Designing a minibinder against UvsE

The target is the UV DNA damage repair endonuclease UvsE from the Bacteroidota/Chlorobiota group.

Target sequence: MRLRHLGYACQNLTLGTKSRTVRLANVRTETLIPVITQNLEDVERALRWNLEHGLRFFRISSDLIPFGPMDVFPFDWEEAFAWKLKSIRKLVRKEKLRVTSHPGQYTVLNSPRPEVVDASVDELEHQARVLRAMDPKGTMTLHVGGAYGDKPAALERFEQNLARLSDDARQRLAIENDDTTWDLPEVVELAERTGLRVIPDLFHHLVFPDDTLPDEELAELLERAAATWGRGVMKLHLSSQKPGTRVSHADFLDMDDVDRLLALMDRVGDADAPYDVMLEAKRKEKAVLEVRRYLETGERPARALPMETVEEAG

Starting binder, the first template: MNEEKYKEKEKAAEEQAKKLVDYSEKEAEEEFAKFFDEKFGDKADADEAFYAGSVFKYYLRKFKEESK

Here is the predicted structure of the unmutated complex.
Amino acid sequence: MRLRHLGYACQNLTLGTKSRTVRLANVRTETLIPVITQNLEDVERALRWNLEHGLRFFRISSDLIPFGPMDVFPFDWEEAFAWKLKSIRKLVRKEKLRVTSHPGQYTVLNSPRPEVVDASVDELEHQARVLRAMDPKGTMTLHVGGAYGDKPAALERFEQNLARLSDDARQRLAIENDDTTWDLPEVVELAERTGLRVIPDLFHHLVFPDDTLPDEELAELLERAAATWGRGVMKLHLSSQKPGTRVSHADFLDMDDVDRLLALMDRVGDADAPYDVMLEAKRKEKAVLEVRRYLETGERPARALPMETVEEAG
Amino acid sequence: MNEEKYKEKEKAAEEQAKKLVDYSEKEAEEEFAKFFDEKFGDKADADEAFYAGSVFKYYLRKFKEESK
């Protein structure tokens, strides 16, 4: 398969974009209107900046509409911001941009706790509505959740609670392997059984305890993951390990990790079939531009070169 | 989900739902929002606040049904 787009998540650090919120007691029309106006303006600013820099893939923040999933949300935000949402959607369509989302951290569809599942369903339905307003093809990332001491039971709950979602929300779901609980083989099997899409996270796979696949088996698994996208474009996640941690994301990508992903995907499916990669680096668009420069020039960034091993205070 | 991050807020939401069971749902949610912002406003992010509000609503409805 062939790399199409590199993307980044939530913030453009060069523009200083933000996702603003309110306190819970301030969930009122007069406080929300200015905040949502700024959040949506910053999304459009980021998308236009991305296009000017040859970038077409962006993950929006989950809280663009603060407390939007709540029943007490005081107005119809889709109607109130219709002109702005249409402006964004028109840009996305015209320029062939890709917009995705990731629901809030509290989203755990396989939880044994009904209050967690209720909140998770509400968040997923809300994210689906935001995506529908911006990108009709937009997908949202979901982790399978916890094991809760019984992985078969946790999968059963996931499948049961999946049925609570609208058709639109379900069609937008893509499930991602994590670094501890649900490995890539398990996520692919669940997706094949449920009709969900798979987002392979190569970093999560490589750091997963006691999970080592030969490159041939991993390529076959990735081909099955690619098949879950049907006529859509497969999304993958990539990050590099933060020094001194097991699972934290680095500020930038290690180009060895980029090379590994590209070499692996060259063995997957049709050579001309496209895939997109979300770069999960703390330096956001700066990390993406650095990777793109590496792919265009072959030159590794100066920060990636080995430093002299001299005992010296910084 | 990082359970430790949310645990204190969950407990508070359930306890407040019990105290506010006789309020209308709207009044109880307003009172919970004020309580939450006073107790956790500078310590909680938006995800924690939304989650606490959702847990409060769940237990409020549950306790109202149990009190019929």
């Amino acid at each position: 398969m062939r790399l199409r787009h590199l993307g980044y998540a939530c913030q453009n650090l060069t523009l200083g974009t933000k996702s603003r919120t309110v306190r819970l007691a301030n969930v009122r029309t007069e406080t929300l209107i200015p905040v949502i106006t700024q959040n949506l303006e910053d999304v459009e600013r980021a998308l236009r900046w991305n296009l000017e820099h040859g970038l077409r893939f962006f993950r929006i923040s989950s809280d663009l509409i603060p407390f939007g999933p709540m029943d007490v949300f005081p107005f119809d935000w889709e109607e109130a911001f219709a002109w702005k949402l249409k402006s964004i959607r028109k840009l996305v369509r015209k320029e062939k941009l890709r917009v995705t989302s990731h629901p809030g951290q509290y989203t755990v569809l396989n939880s044994p706790r009904p209050e967690v599942v209720d909140a998770s369903v509400d968040e997923l339905e809300h994210q689906a509505r935001v995506l529908r307003a911006m990108d009709p093809k937009g997908t949202m990332t979901l982790h399978v959740g916890g094991a809760y001491g019984d992985k078969p039971a946790a999968l059963e709950r996931f499948e049961q609670n999946l049925a609570r979602l609208s058709d639109d929300a379900r069609q937008r779901l893509a499930i991602e392997n994590d670094d501890t609980t649900w490995d890539l083989p398990e996520v692919v099997e669940l997706a094949e059984r449920t009709g969900l899409r798979v987002i392979p996270d190569l970093f999560h796979h490589l750091v997963f305890p006691d999970d080592t696949l030969p490159d041939e088996e991993l390529a076959e698994l990735l081909e099955r993951a690619a098949a879950t996208w049907g006529r859509g474009v497969m999304k993958l996640h990539l990050s590099s390990q933060k020094p001194g941690t097991r699972v934290s994301h680095a500020d930038f990508l290690d180009m060895d990790d980029v090379d590994r992903l590209l070499a692996l995907m060259d063995r997957v499916g049709d050579a001309d079939a496209p895939y997109d990669v979300m770069l999960e680096a703390k330096r956001k668009e700066k990390a993406v531009l650095e990777v793109r420069r590496y792919l265009e020039t072959g030159e590794r960034p100066a920060r990636a070169l080995p430093m002299e091993t001299v005992e010296e205070a910084g | 989900m990082n359970e430790e991050k949310y645990k204190e807020k969950e407990k508070a939401a359930e306890e407040q739902a019990k105290k506010l069971v006789d309020y209308s749902e709207k009044e109880a949610e307003e009172e919970f929002a004020k309580f939450f912002d006073e107790k956790f406003g500078d310590k909680a992010d938006a995800d924690e606040a939304f989650y606490a509000g959702s847990v409060f609503k769940y237990y409020l409805r549950k306790f109202k049904e149990e009190s019929k």

All structures and binding outcomes here are computed predictions, not measurements.

Q: Is the Y58F design a poorer binder than the template?

A: Yes, it is predicted to be poorer, and the template stays. Tyr58, on binder helix 3, rests against the target's Pro114 and Glu115, whereas the Phe58 design has no reliable bound position. The swap removes only a hydroxyl, so a ring carrying a polar group may suit this acidic stretch of the target.

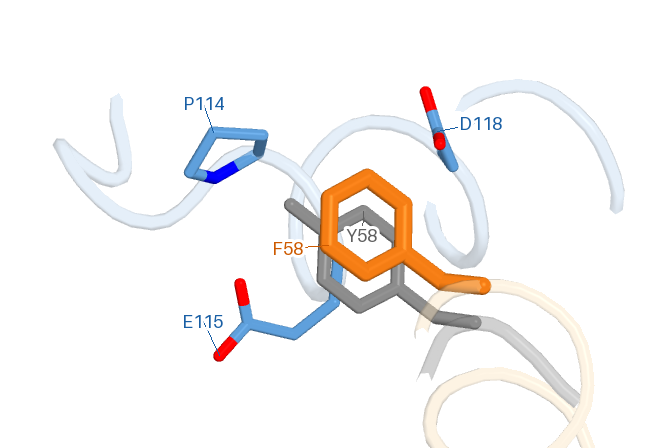
Y58F, with the old side chain in gray, the new one in orange and the target's Pro114, Glu115 and Asp118 in blue. These views use one predicted model apiece and draw its polar contacts as dashes; the text goes by what most predictions agree on, which may be fewer bonds.

Q: Rank D47I/K57R against the template: which binds more strongly?

A: The template, by a wide predicted margin. On helix 3, its Asp47 touches the target's Tyr106, and its Lys57 forms salt bridges with the target's Asp71 and Asp122. The new design cannot be placed with confidence. Isoleucine removes a charge while arginine keeps one, but either swap could be responsible.

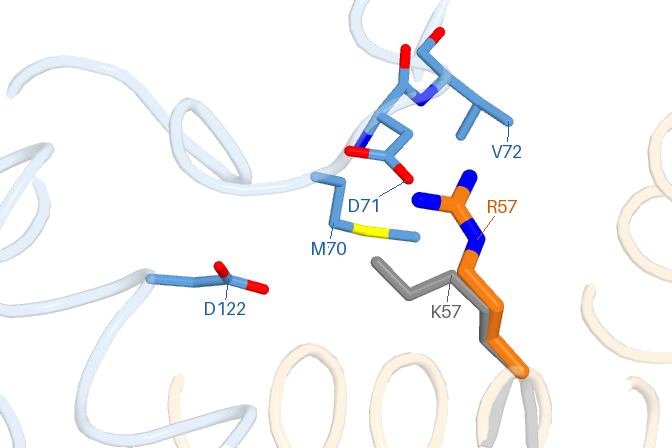
K57R, overlaid on the template's pose, near the target's Asp71 and Asp122.

Q: What is the net effect of K34W/D37W on binding?

A: A large predicted loss. On binder helix 2, Lys34 only grazes the target's Ala25, but Asp37 lies against the target's Arg23, Leu24 and Ala25 and hydrogen-bonds to the backbone of the latter two. With the tryptophans, no convincing complex emerges. Losing those backbone bonds is a plausible cause, though the swaps are not tested separately.

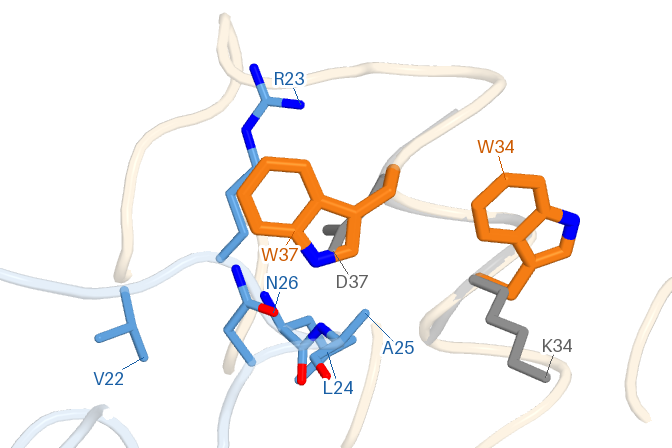
K34W/D37W, overlaid on the template's pose, beside the target's Arg23, Leu24 and Ala25.

Q: Can I order A49I without worrying about losing binding?

A: No, binding is expected to drop. Ala49 on binder helix 3 sits against the target's Phe67, and with isoleucine the binder's placement becomes uncertain. The site may have room for a methyl group but not a branched side chain.

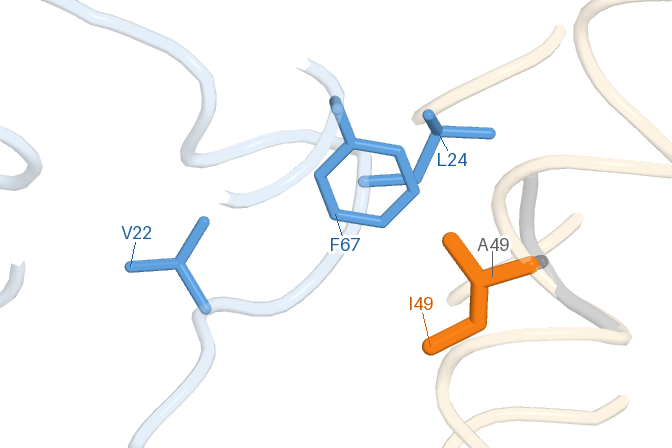
A49I, overlaid on the template's pose, with the target's Val22, Leu24 and Phe67.

Q: After A33F/Y58K, does the binder hold the target more or less avidly?

A: Far less avidly, the prediction says. In the template, Ala33 on helix 2 meets the target's Leu24 and Ala25, and Tyr58 covers the target's Pro114 and Glu115. The new design finds no dependable fit. Phenylalanine may crowd the target loop, and lysine gives up ring packing, but their effects cannot be separated.

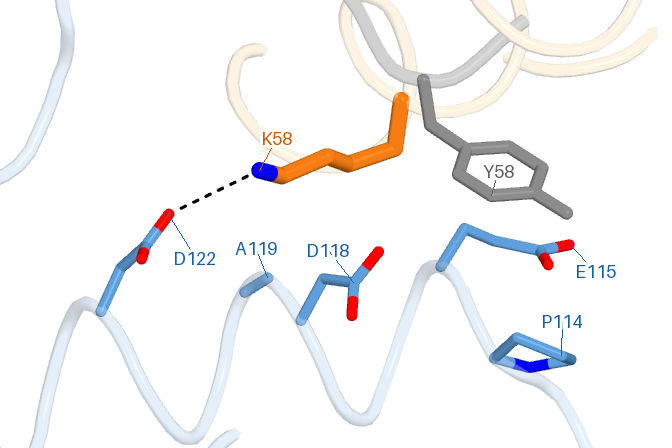
Y58K near the target's Pro114, Glu115, Asp118 and Asp122.

Q: How would D47E change the binder's engagement with the target?

A: It sharply weakens predicted engagement. The binder's Asp47 lies against the target's Tyr106, while Glu47 leaves the bound arrangement unresolved. The charge is unchanged and the side chain is just one methylene longer, which suggests that this position is sensitive to geometry.

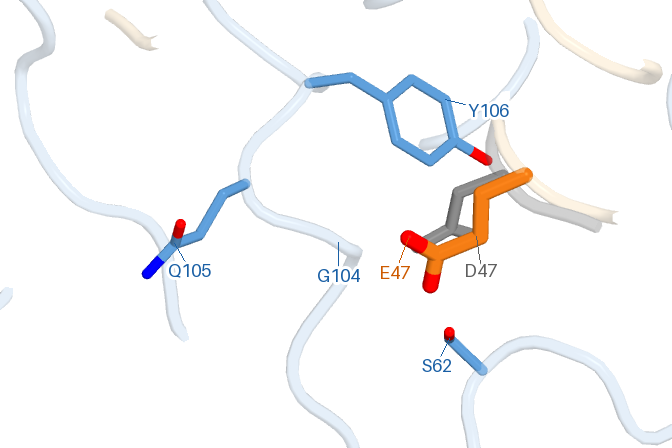
D47E beside the target's Gly104, Gln105 and Tyr106.

Q: Is the A46V/Y58Q design a poorer binder than the template?

A: Yes, it is predicted to be much poorer. The template's Ala46, on helix 3, touches the target's Thr21, and its Tyr58 lays a ring against the target's Pro114 and Glu115. Valine adds bulk and glutamine removes the ring. Without a trustworthy model of the new complex, the contacts cannot say which matters.

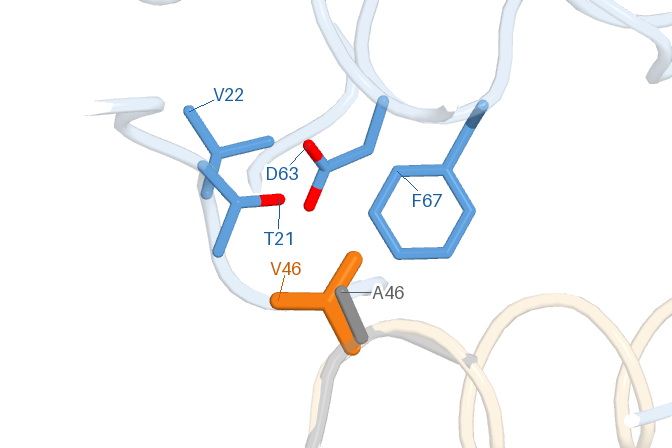
A46V, overlaid on the template's pose, with the target's Thr21, Asp63 and Phe67.

Q: What is the net effect on binding of altering the template to A49F/Y59P?

A: A large computed loss, and the starting binder remains the template. Its Ala49 meets the target's Phe67, and its Tyr59 both leans on and hydrogen-bonds to the target's Glu115. The altered binder has no clear binding mode. Phenylalanine may overfill position 49, as isoleucine seems to, while proline lacks the hydroxyl and could distort helix 3.

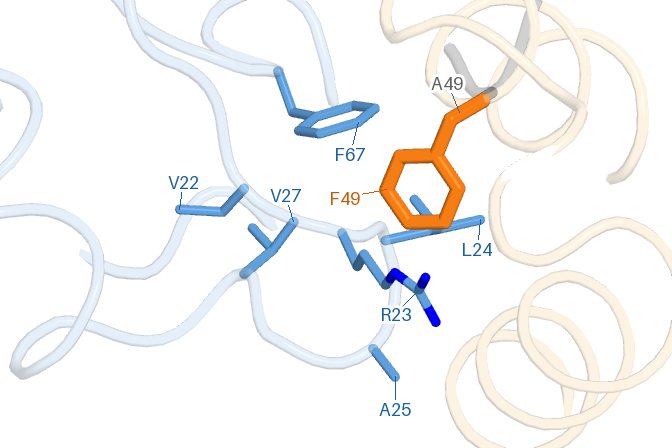
A49F, overlaid on the template's pose, near the target's Val22, Leu24 and Phe67.

Q: Rank F50K/Y58H against the template: which binds more strongly?

A: The new design is predicted to be stronger and becomes the template. On binder helix 3, Phe50 contacts the target's Phe67, Pro69, Met70 and Tyr106. Lys50 keeps all but Met70 and adds salt bridges to the target's Asp63 and Glu123. Lysine can do both jobs because its charge sits at the end of a hydrocarbon stem.

The binder's His58 retains the packing against the target's Pro114 and Glu115 and adds a hydrogen bond to its Asp118, consistent with a preference for a polar ring. Elsewhere, binder Tyr6 reaches target Tyr106, and binder Asp47 comes near the similarly charged target Asp63. Neither swap can take sole credit.

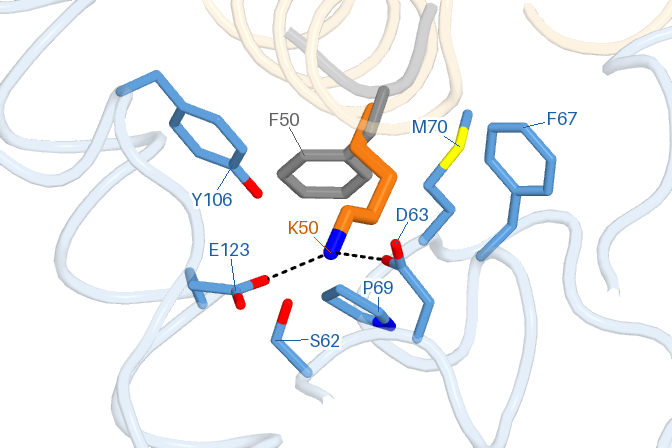
F50K among the target's Asp63, Phe67, Pro69, Met70, Tyr106 and Glu123.

Q: Can I order D47A/Y51W without worrying about losing binding?

A: No, a steep drop is predicted. The template's Asp47 hydrogen-bonds to the backbone of target Gln105 and touches target Tyr106. One helical turn along, its Tyr51 nestles against the target's Tyr106, Val116 and Ala119. The new design does not settle reliably on the target. Alanine cannot make that side-chain bond and tryptophan may be too large, so both are suspects.

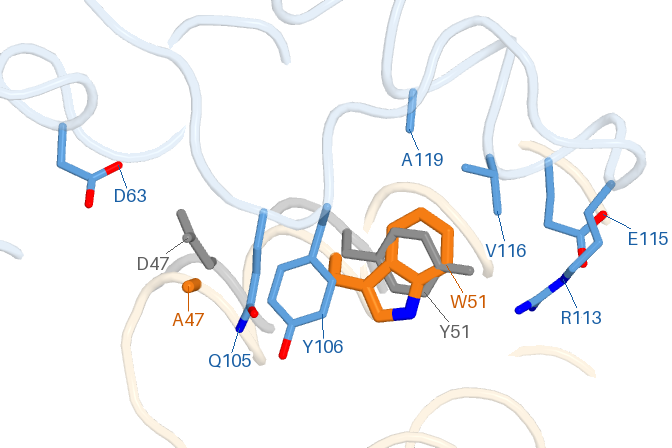
D47A/Y51W with the target's Gln105, Tyr106, Val116 and Ala119.

Q: After D42E/A46F, does the binder hold the target more or less avidly?

A: Less avidly, as modelled, so neither swap is kept. Glu42 on binder helix 2 preserves the salt bridge that Asp42 makes with the target's Arg23. Where binder Ala46 touches only the target's Thr21, Phe46 also reaches its Asp63, Pro66 and Phe67. However, binder Lys50 loses its packing against the target's Pro69 and Tyr106. The new ring may gain contacts at its neighbor's expense.

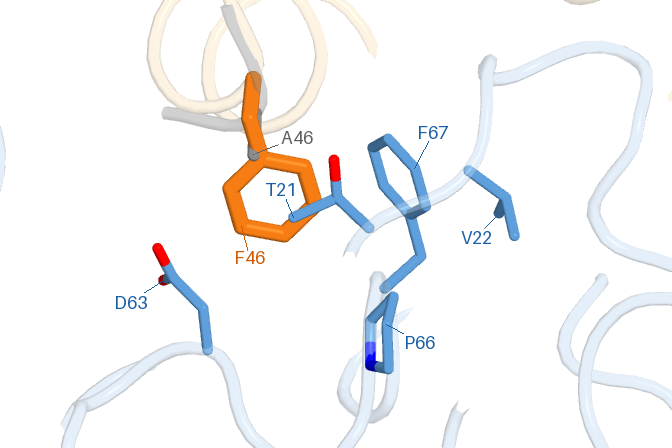
A46F against the target's Thr21, Asp63, Pro66 and Phe67.

Q: How would E29H change the binder's engagement with the target?

A: It strengthens predicted engagement, and this design becomes the template. Glu29 on binder helix 2 touches the target's Val72 and hydrogen-bonds to its backbone, but also puts a negative charge near the target's Asp71. His29 keeps only the Val72 packing. Relief from repulsion presumably outweighs the lost bond.

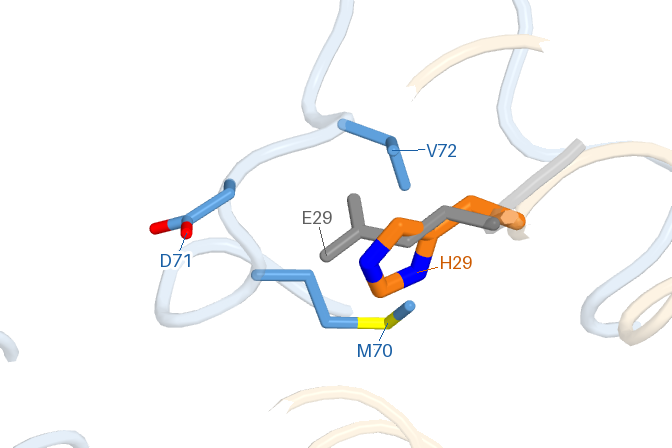
E29H beside the target's Met70, Asp71 and Val72.

Q: Is the K34R/D47V design a poorer binder than the template?

A: Yes, far poorer by prediction. Binder Arg34, like Lys34, merely brushes the target's Ala25. Binder Val47 still meets the target's Tyr106 but lacks the aspartate's contact with target Gly104 and its bond to the Gln105 backbone. The binder's His29 gains contact with target Asp71, while its Ala33, Asp37 and Tyr51 lose packing against the target's Ala25, Leu24 and Ala119, respectively. D47V looks the likelier cause, even though it removes a like charge near target Asp63, but it is not tested alone.

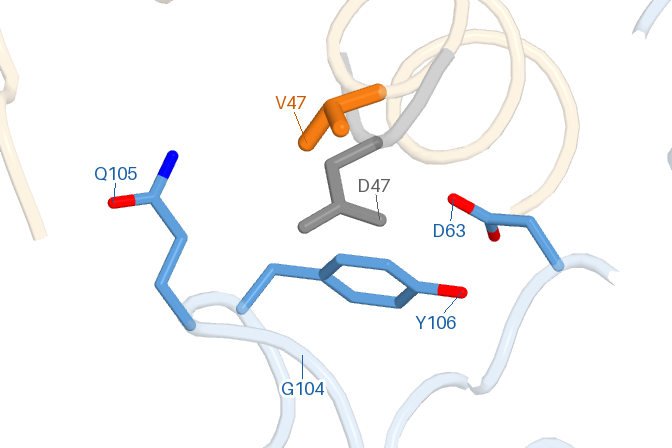
D47V with the target's Asp63, Gly104, Gln105 and Tyr106.

Q: Rank E10R/H29F against the template: which binds more strongly?

A: The new design is computed to be stronger and takes over as the template. On binder helix 1, Glu10 forms a salt bridge with the target's Arg113. Arg10 pairs with the target's Glu115 instead and lies against both residues, despite sharing Arg113's charge. Binder Phe29 extends the histidine's contact with target Val72 to the target's Leu24 and Met70, a hydrophobic patch that should suit a nonpolar ring. Either swap, or both, may supply the gain.

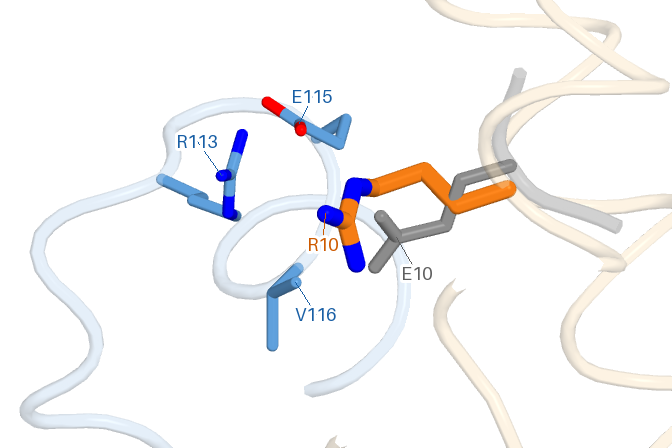
E10R near the target's Arg113, Glu115 and Val116.

Q: What is the net effect of Y6F/F29V on binding?

A: A large predicted loss, so the template stands. Phe6 on binder helix 1 meets the target's Tyr106, as Tyr6 does. Binder Val29 keeps target Val72 but no longer reaches the target's Leu24 and Met70, and binder Asp47 loses touch with target Gly104. Uncovering the hydrophobic patch is the likelier explanation, although Y6F may contribute.

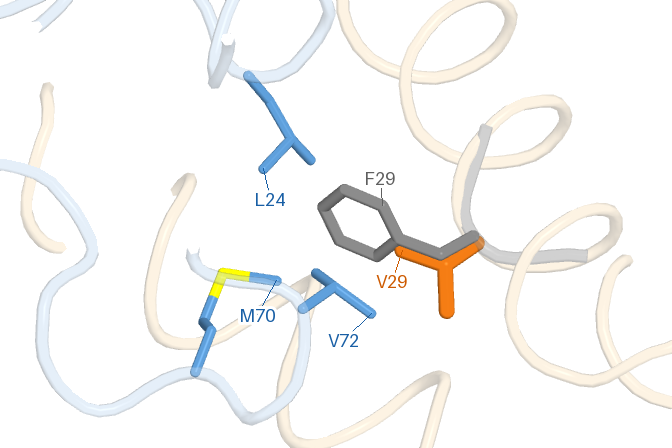
F29V with the target's Leu24, Met70 and Val72.

The best design overall carries E10R/E29F/F50K/Y58H. It is predicted to bind far better than the starting binder, and its interface is modelled with confidence.

Final sequence: MNEEKYKEKRKAAEEQAKKLVDYSEKEAFEEFAKFFDEKFGDKADADEAKYAGSVFKHYLRKFKEESK

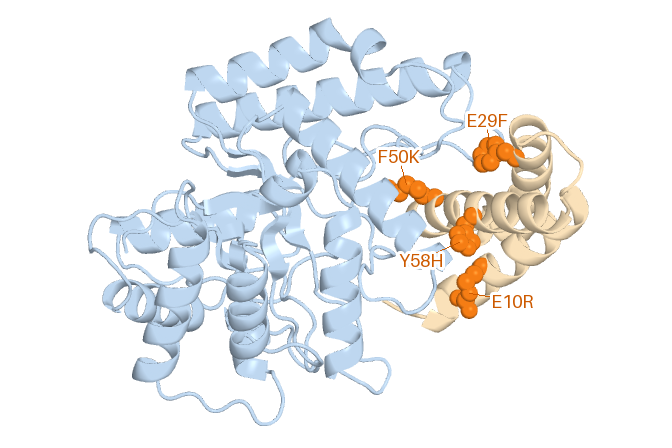
The final complex, with the target in pale blue, the binder in pale orange and the side chains of E10R/E29F/F50K/Y58H as orange spheres.

Against this target, the predictions favor a binder that combines packing with matched charges. On helix 3, they favor Lys50, which lies along the target's Phe67, Pro69 and Tyr106 and pairs with its Glu123, together with a polar ring at 58 near target Asp118. At binder position 29, they favor a ring over an acid, with phenylalanine covering the target's Leu24, Met70 and Val72, accompanied by binder Arg10 beside target Glu115. These residues arrive in pairs, so their individual worth is inferred.

The favored designs also keep short aspartates at 37 and 47 to bond with the target's backbone, alanines at 33, 46 and 49, and tyrosines at 51 and 59. Their Phe32 and Phe36 rest on target Leu24, while their Asp42, Lys57 and Arg61 supply salt bridges. The predictions argue against lengthening Asp47, enlarging Ala49 or putting phenylalanine at 58. Less directly, paired swaps warn against a nonpolar residue at 47, added bulk at 33, 37, 46 or 51, a small side chain at 29, a ringless one at 58, and proline in helix 3.